Researcher: The target is ribosomal protein L7Ae from Lutispora thermophila: MLGMAYKAGQVVTGEDTTRNAIRKNRVKLLIIAEDASDNTKKRFINSSVYYNVPYVICLTKIEMSRSLGQKIRSVAGIIDEGIAKYLMNLVENCV

The starting nanobody, numbered sequentially along its chain: QVQLQESGGGLVQPGGSLRLSCAASGRTSSTNDWSWFRQAPGKEREFVATALDYGDRIFYADSVQGRFTVSRDNAKNTVYLQMNSLKPEDTAVYYCAIANRGRGGYYSIYWGQGTQVTVSS

A model of the two together, with the target as the first chain:
């Protein structure tokens, strides 16, 4: 699902791109990798709280890259509300 | 659903100390991340500190590192911000925020009303 949503422009990734999307109120759910660095977690959690964006800490960077069909990534911003809601129902086992 | 009440603000001289409290009431889960932000006159709200439940991690803005300390009392649903060695540039309205993890596993964010801290001789 994430890979198809990414190709359809419904998921953003990459730290700068995702932060810009958060600031523009485009992100409906932020996913932060469990093994993201402390600086990455600090930066993105702060942005999420500031802009009132729901977030989860879930997936390793490898799992995220595999789902997106992309390079190793620490964060993914879900743009589509329906996809965000669906994913929230799947992440009950995340930390 | 969740209401936050900050307290402990006031007027203090440079070099002084204050302790802010933020008490949560209403429906809270056992998993919460707490944040402090502040907004000085004419400036944008800025990050001060976050206490994550995940891994019991605490992060501070560079400008307050070593001077401010966050602590939490889970039994009272309260977080504290101990502010030492206060400077005039710390003058701001201080806001508490909670990221409360709901049944869906994602965090919902709630803000308090703010408490004024003024550092002036």
């Amino acid at each position: 699902m994430l890979g198809m949503a990414y190709k359809a422009g419904q998921v953003v990734t990459g730290e700068d791109t995702t932060r810009n999307a958060i600031r523009k109120n485009r992100v409906k759910l932020l996913i932060i990798a469990e093994d993201a660095s402390d600086n990455t977690k600090k930066r993105f959690i702060n942005s999420s709280v500031y802009y009132n964006v729901p977030y989860v800490i879930c997936l390793t960077k490898i799992e995220m890259s595999r789902s997106l069909g992309q390079k190793i990534r620490s964060v993914a911003g879900i743009i589509d509300e329906g996809i965000a809601k669906y994913l929230m129902n799947l992440v009950e086992n995340c930390v | 659903q969740v209401q936050l009440q900050e307290s402990g603000g006031g007027l203090v001289q440079p070099g002084g100390s204050l302790r802010l409290s933020c008490a949560a009431s209403g429906r809270t889960s056992s998993t919460n991340d707490w944040s402090w932000f502040r907004q000085a006159p004419g400036k944008e709200r800025e990050f001060v500190a976050t206490a994550l439940d995940y891994g019991d991690r605490i992060f501070y803005a560079d400008s307050v590192q070593g001077r401010f300390t966050v602590s939490r009392d889970n039994a009272k649903n309260t977080v504290y911000l101990q502010m030492n060695s206060l400077k005039p540039e710390d003058t701001a309205v201080y806001y508490c925020a909670i990221a409360n993890r709901g049944r869906g596993g994602y965090y919902s964010i709630y803000w308090g009303q703010g408490t004024q801290v003024t550092v002036s001789s």

Modeller: Every structure and effect here comes from computational prediction, with no binding measured.

Researcher: What does L52T+Y54I+F59R+Y107D do to the interaction with the target?

Modeller: It is predicted to loosen it greatly, leaving no reliable pose. In the starting design, our baseline, CDR2 residues L52, Y54 and F59 rest against target I45, I57/V95 and D38/K42 respectively, while Y107 in CDR3 lies against target Y55. Losing so much nonpolar surface may be the cause.

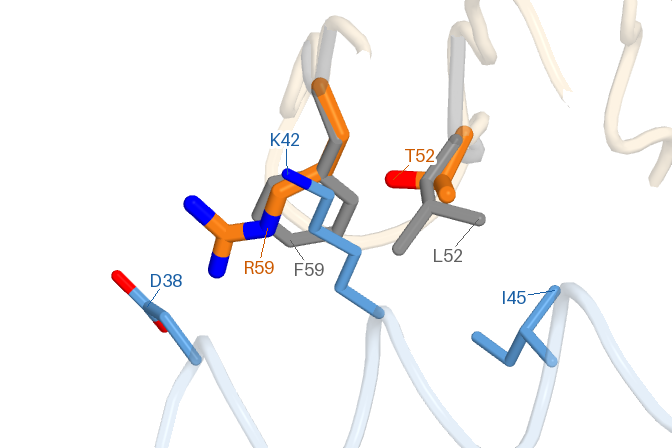
F59R and L52T laid onto the baseline pose near target D38, K42 and I45, with old side chains gray, new ones orange and target residues blue. Throughout, dashed lines are the polar contacts of just the one model drawn; some don't hold up in repeat predictions, and the text doesn't count them.

Researcher: What is the expected outcome of T31N+A99Q relative to the baseline?

Modeller: Binding is likely improved, and this becomes the baseline. In CDR3, A99 only packs against target Y55, whereas glutamine also hydrogen-bonds to its backbone, plausibly anchoring the loop to that strand. Binder Y107 shifts from target Y55 to V56 and M88. Position 31 in CDR1 has no stable contact either way, though its contribution cannot be excluded.

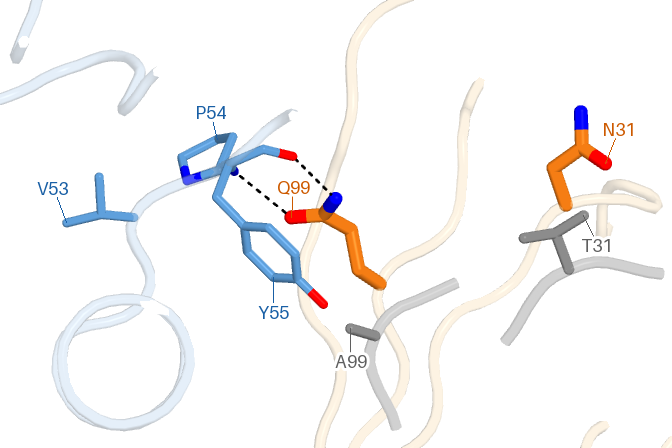
A99Q and T31N, shown with target V53, P54 and Y55.

Researcher: If the binder carried Q99L+R101M, would it bind more strongly?

Modeller: No, predicted binding is much weaker, with no dependable pose. Leucine cannot make Q99's side-chain hydrogen bond. Methionine lacks the charge and donors that R101 uses to pair with target E92 and bond to the backbone of M88. CDR3 seems to need polar anchors here.

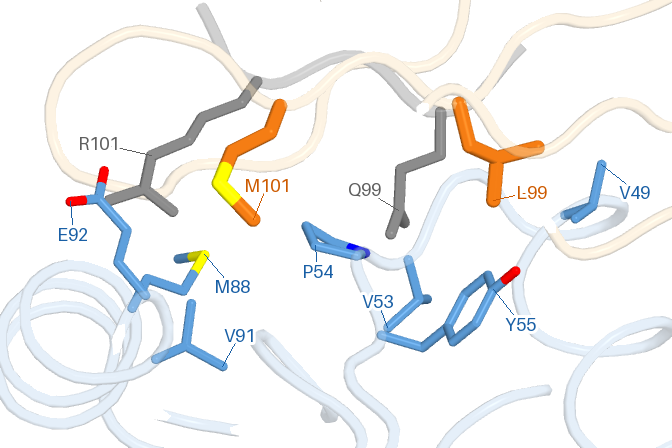
Q99L and R101M near target P54, Y55, M88 and E92.

Researcher: How does T28I+Y107M affect the interaction?

Modeller: It holds about level in the prediction, so the baseline stays. Position 28 in CDR1 has no lasting contact with either side chain. Methionine at 107 covers target V56 and M88 as tyrosine does, suggesting that nonpolar bulk matters more there than the ring.

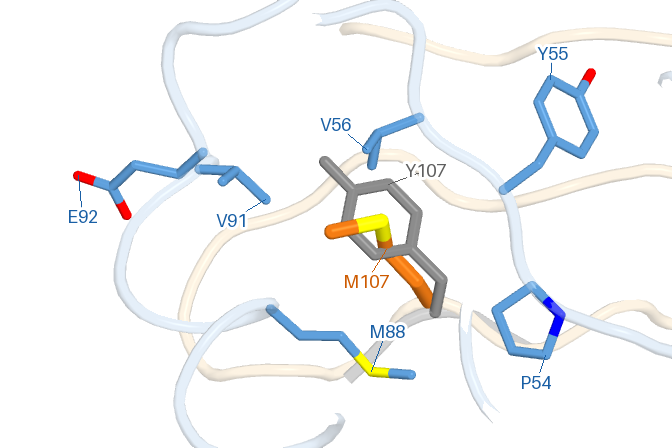
Y107M beside target V56 and M88.

Researcher: How should R57K+F59L compare with the baseline?

Modeller: Binding is likely comparable, and neither substitution is kept. Lysine preserves R57's salt bridge to target D38, along with its uncomfortable proximity to positive K41. Leucine lies against target D38, K41 and K42 just as F59 does. Both preserve the original chemistry.

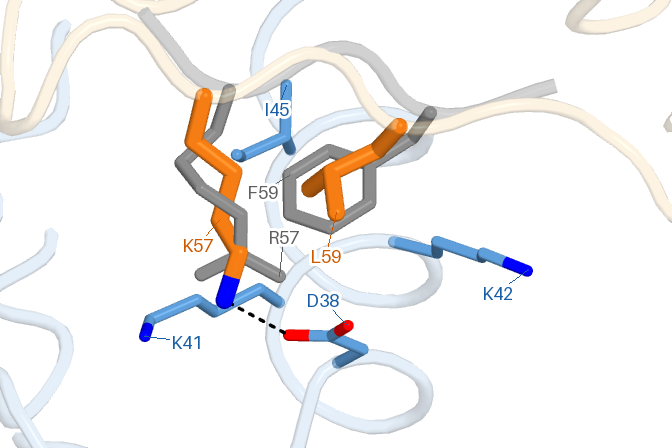
F59L and R57K beside target D38, K41, K42 and I45.

Researcher: Would Y54R+I58T+N100D+Y106N strengthen binding?

Modeller: Yes, it is predicted to, and this is the new baseline. Binder Y54 only packs against target I57 and V95. Arginine retains V95, forms a salt bridge with E34 and hydrogen-bonds to the backbone of N93 and C94, a good use of its long, positive, donor-rich side chain. At binder 106, asparagine trades packing on target K85 and M88 for a hydrogen bond to K85. Positions 58 and 100 make no stable contact, and binder R57 loses its salt bridge. R54 looks influential, but this mutant does not isolate it.

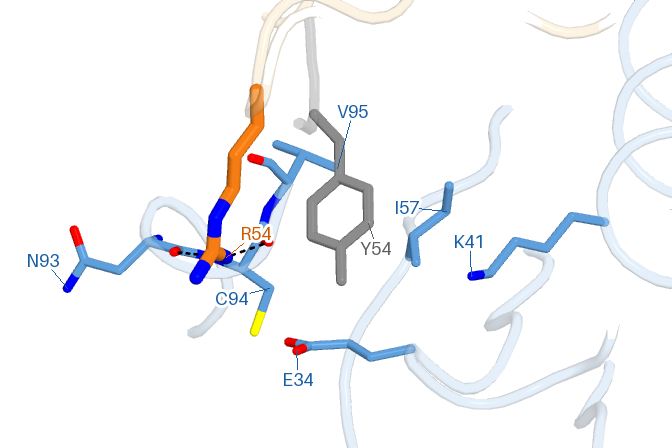
Y54R among target E34, N93, C94 and V95.

Researcher: What does R57D+F59R+R101E+I109Y do to the interaction?

Modeller: It loosens it sharply in the model, and the binder sits differently. Binder D57 pairs with target K24, R59 moves to N25, and Y109 leaves the V49/N52/V53 patch for N46, S47 and Y50. In the baseline, R101 bonds to the backbone of target Y55 and touches V95, while glutamate holds nothing steadily. The new contacts apparently do not repay those lost.

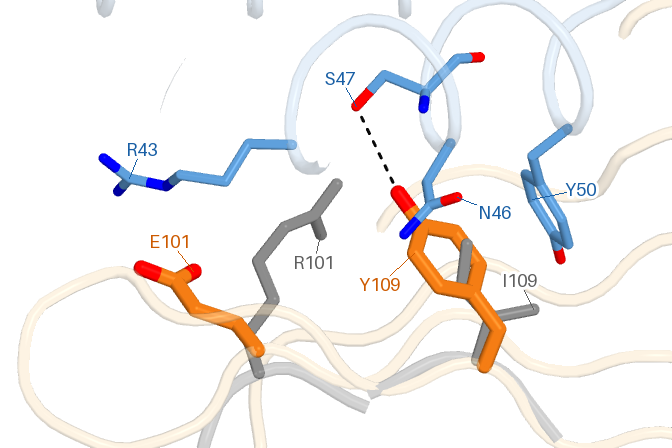
I109Y and R101E near target R43, N46, S47 and Y50, with the baseline binder laid onto the mutant's pose.

Researcher: What should we expect from F59Y+N106R+Y107E+I109E?

Modeller: Binding is likely severely impaired, and no credible pose emerges. Binder Y107 covers target L29, P54, V56 and M88, and I109 covers V49, N52 and V53. Glutamates would bury charge on these largely nonpolar surfaces. Arginine at 106 might also repel target K85, and the effect of the added hydroxyl at 59 cannot be separated out.

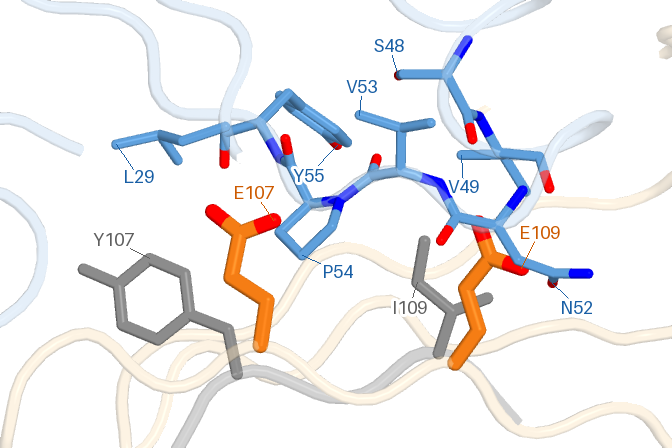
I109E and Y107E laid onto the baseline pose near target L29, V49, N52, V53 and P54.

Researcher: Would the binder hold more tightly with Q99T+G105K?

Modeller: No, it is expected to weaken. Threonine still touches target Y55 but loses Q99's backbone hydrogen bond and its packing on P54, probably for lack of reach. Lysine at 105 rests against target K85, and the backbone bond that G105 makes to N89 disappears.

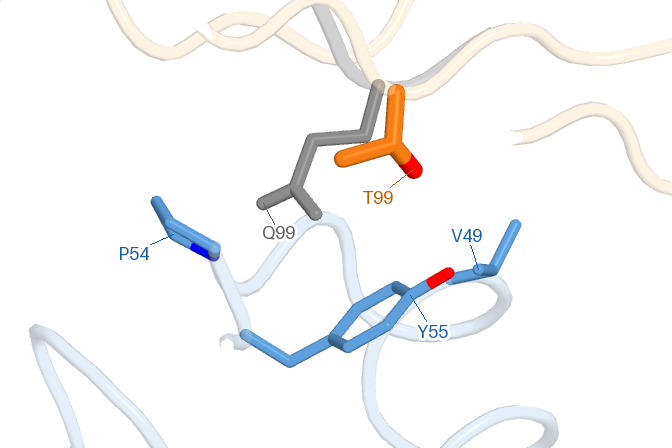
Q99T beside target V49, P54 and Y55.

Researcher: What happens to the interaction with T50R+R54Y+G105Y+I109L?

Modeller: The prediction is a far looser one, without a trustworthy pose. Binder T50 sits against target I45, where arginine would add bulk and charge. Tyrosine at 54 gives up the salt bridge to target E34, tyrosine at 105 may crowd the helix carrying N89, and leucine reshapes the contact with V49. Any of these could contribute.

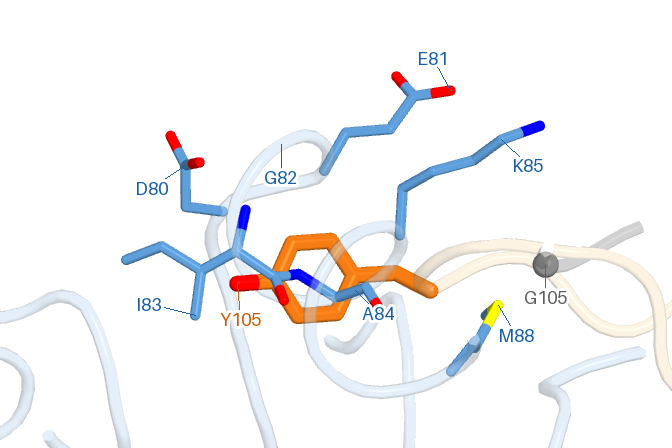
G105Y laid onto the baseline pose near target E81, A84, K85 and M88.

Researcher: How is G104Y+G105Q expected to fare?

Modeller: Binding is likely impaired. These CDR3 glycines make backbone hydrogen bonds to target K85 and N89 respectively, and neither replacement keeps a stable contact. Glycine's small size and flexibility probably let the loop approach that helix closely.

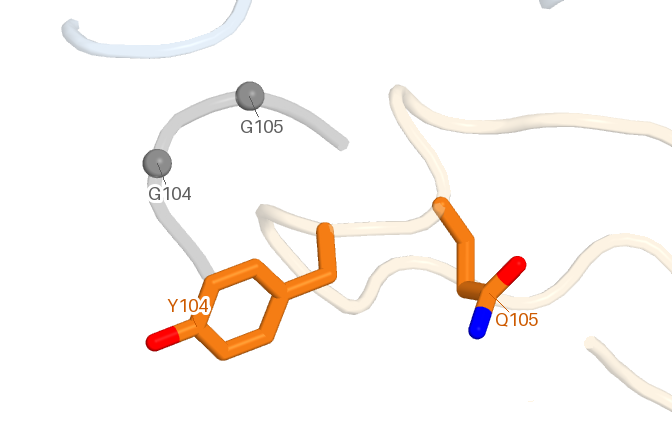
G105Q and G104Y, with the baseline binder laid onto the mutant's pose and no target residue near enough to draw.

Researcher: Would R54D+F59N+Q99L+G104D give stronger binding?

Modeller: No, computed binding falls steeply, with no convincing pose. Aspartate at 54 would face the like charge of target E34. Asparagine at 59 offers less surface to the helix around target I45, leucine at 99 lacks the amide that bonds to Y55, and 104 loses its glycine. The damage may well be shared.

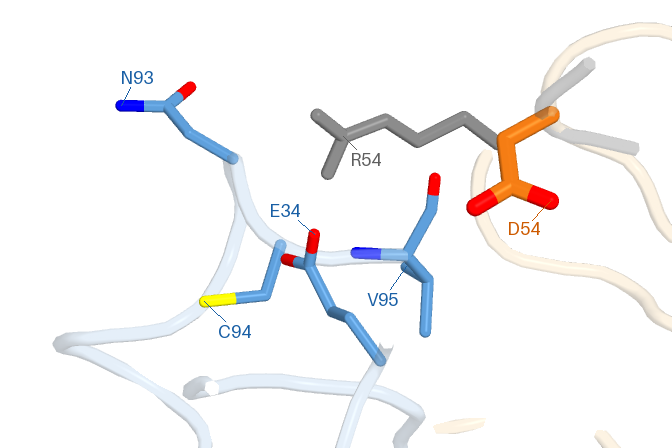
R54D laid onto the baseline pose near target E34, N93, C94 and V95.

Researcher: What does S35M+A97L+G105W+I109V do to the interaction?

Modeller: It is predicted to loosen it drastically, and the pose is uncertain. Binder S35 and A97 only graze target V49, with S35 also brushing I45, but there may be little room for larger residues. Tryptophan replaces the glycine bonded to target N89, and valine trims I109's packing surface.

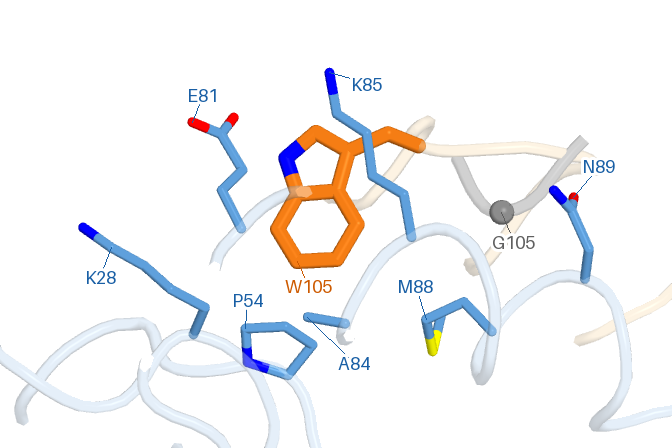
G105W near target A84, K85, M88 and N89.

Researcher: What is the outlook for S35A+L52A against the baseline?

Modeller: Binding is likely much impaired, with no settled pose. Shortening binder L52 could leave a gap against target I57, while S35 loses its hydroxyl near I45 and V49. Such modest contacts do not fully explain so large an effect.

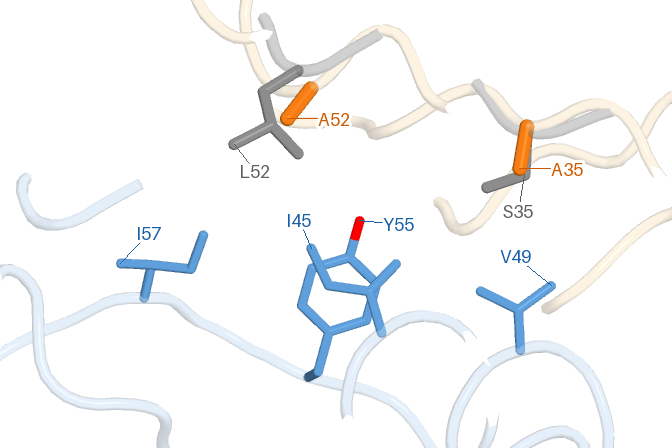
S35A and L52A laid onto the baseline pose near target I45, V49, Y55 and I57.

Researcher: If the binder carried D33E+R54D, would binding get stronger?

Modeller: No, it is predicted to become far weaker. In CDR1, the longer glutamate packs against target Y55 and V95 but loses D33's hydrogen bond to Y55. Aspartate at 54 retains none of arginine's contacts and may be repelled by target E34. Binder G104 also lets go of target K85.

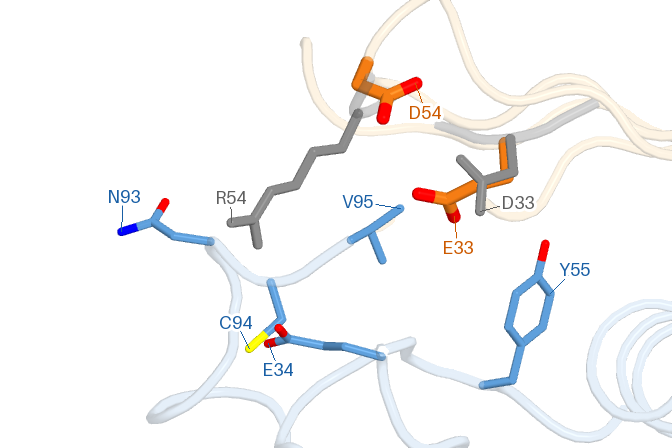
R54D and D33E near target E34, Y55, N93, C94 and V95.

Researcher: How does N31I+R54Y+D100Q+Y107S change the interaction?

Modeller: The model has it loosening. Binder N31 touches target V95 in this baseline, and isoleucine does not. Tyrosine at 54 keeps V95 but none of arginine's polar bonds, and serine at 107 retains only target P54, leaving L29, V56 and M88. Position 100 remains without a stable contact. Lost anchoring and coverage together are the likely explanation.

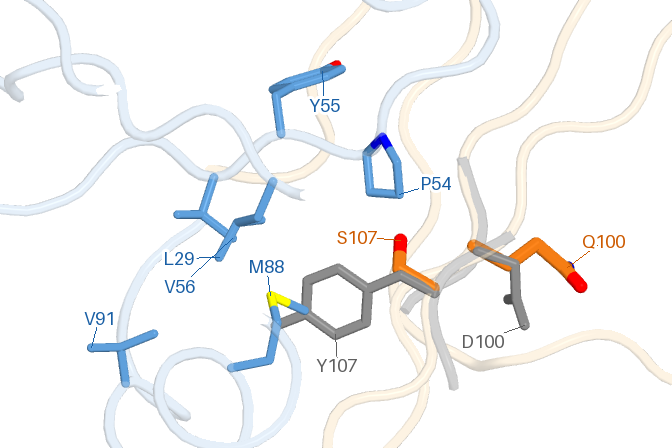
Y107S and D100Q, shown with target L29, P54, V56 and M88.

Researcher: Which design is best overall, and what does this target want?

Modeller: The best carries T31N+A99Q and Y54R+I58T+N100D+Y106N. Its modelled interface is confident, and its predicted binding is far better than at the start: QVQLQESGGGLVQPGGSLRLSCAASGRTSSNNDWSWFRQAPGKEREFVATALDRGDRTFYADSVQGRFTVSRDNAKNTVYLQMNSLKPEDTAVYYCAIQDRGRGGNYSIYWGQGTQVTVSS

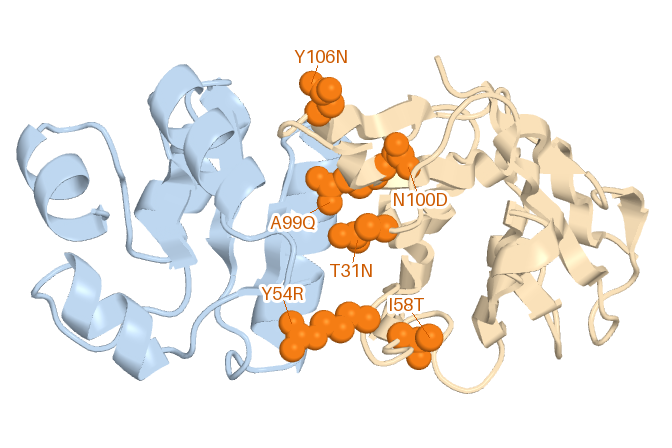
The final complex, with the target pale blue, the binder pale orange and side chains that differ from the start as orange spheres.

Modeller: The predictions favor polar anchors around a nonpolar centre, though grouped substitutions make each position's role an inference. Binder R54 supplies positive charge for target E34 and donors for the N93/C94 backbone. Binder D33, Q99 and R101 hydrogen-bond to target Y55, and N106 to K85. Glycines at 104 and 105 let the backbone reach target K85 and N89.

Hydrophobic side chains suit binder 52, 59, 107 and 109, with leucine at 59 and methionine at 107 tolerated in an earlier baseline. Framework F37, R45, F47 and W111 cover the target helix around N46, V49 and Y50, but remain untested. The predictions argue against acidic residues at binder 54, 101, 107 or 109, shortening 52, losing the amide at 99, or replacing those glycines.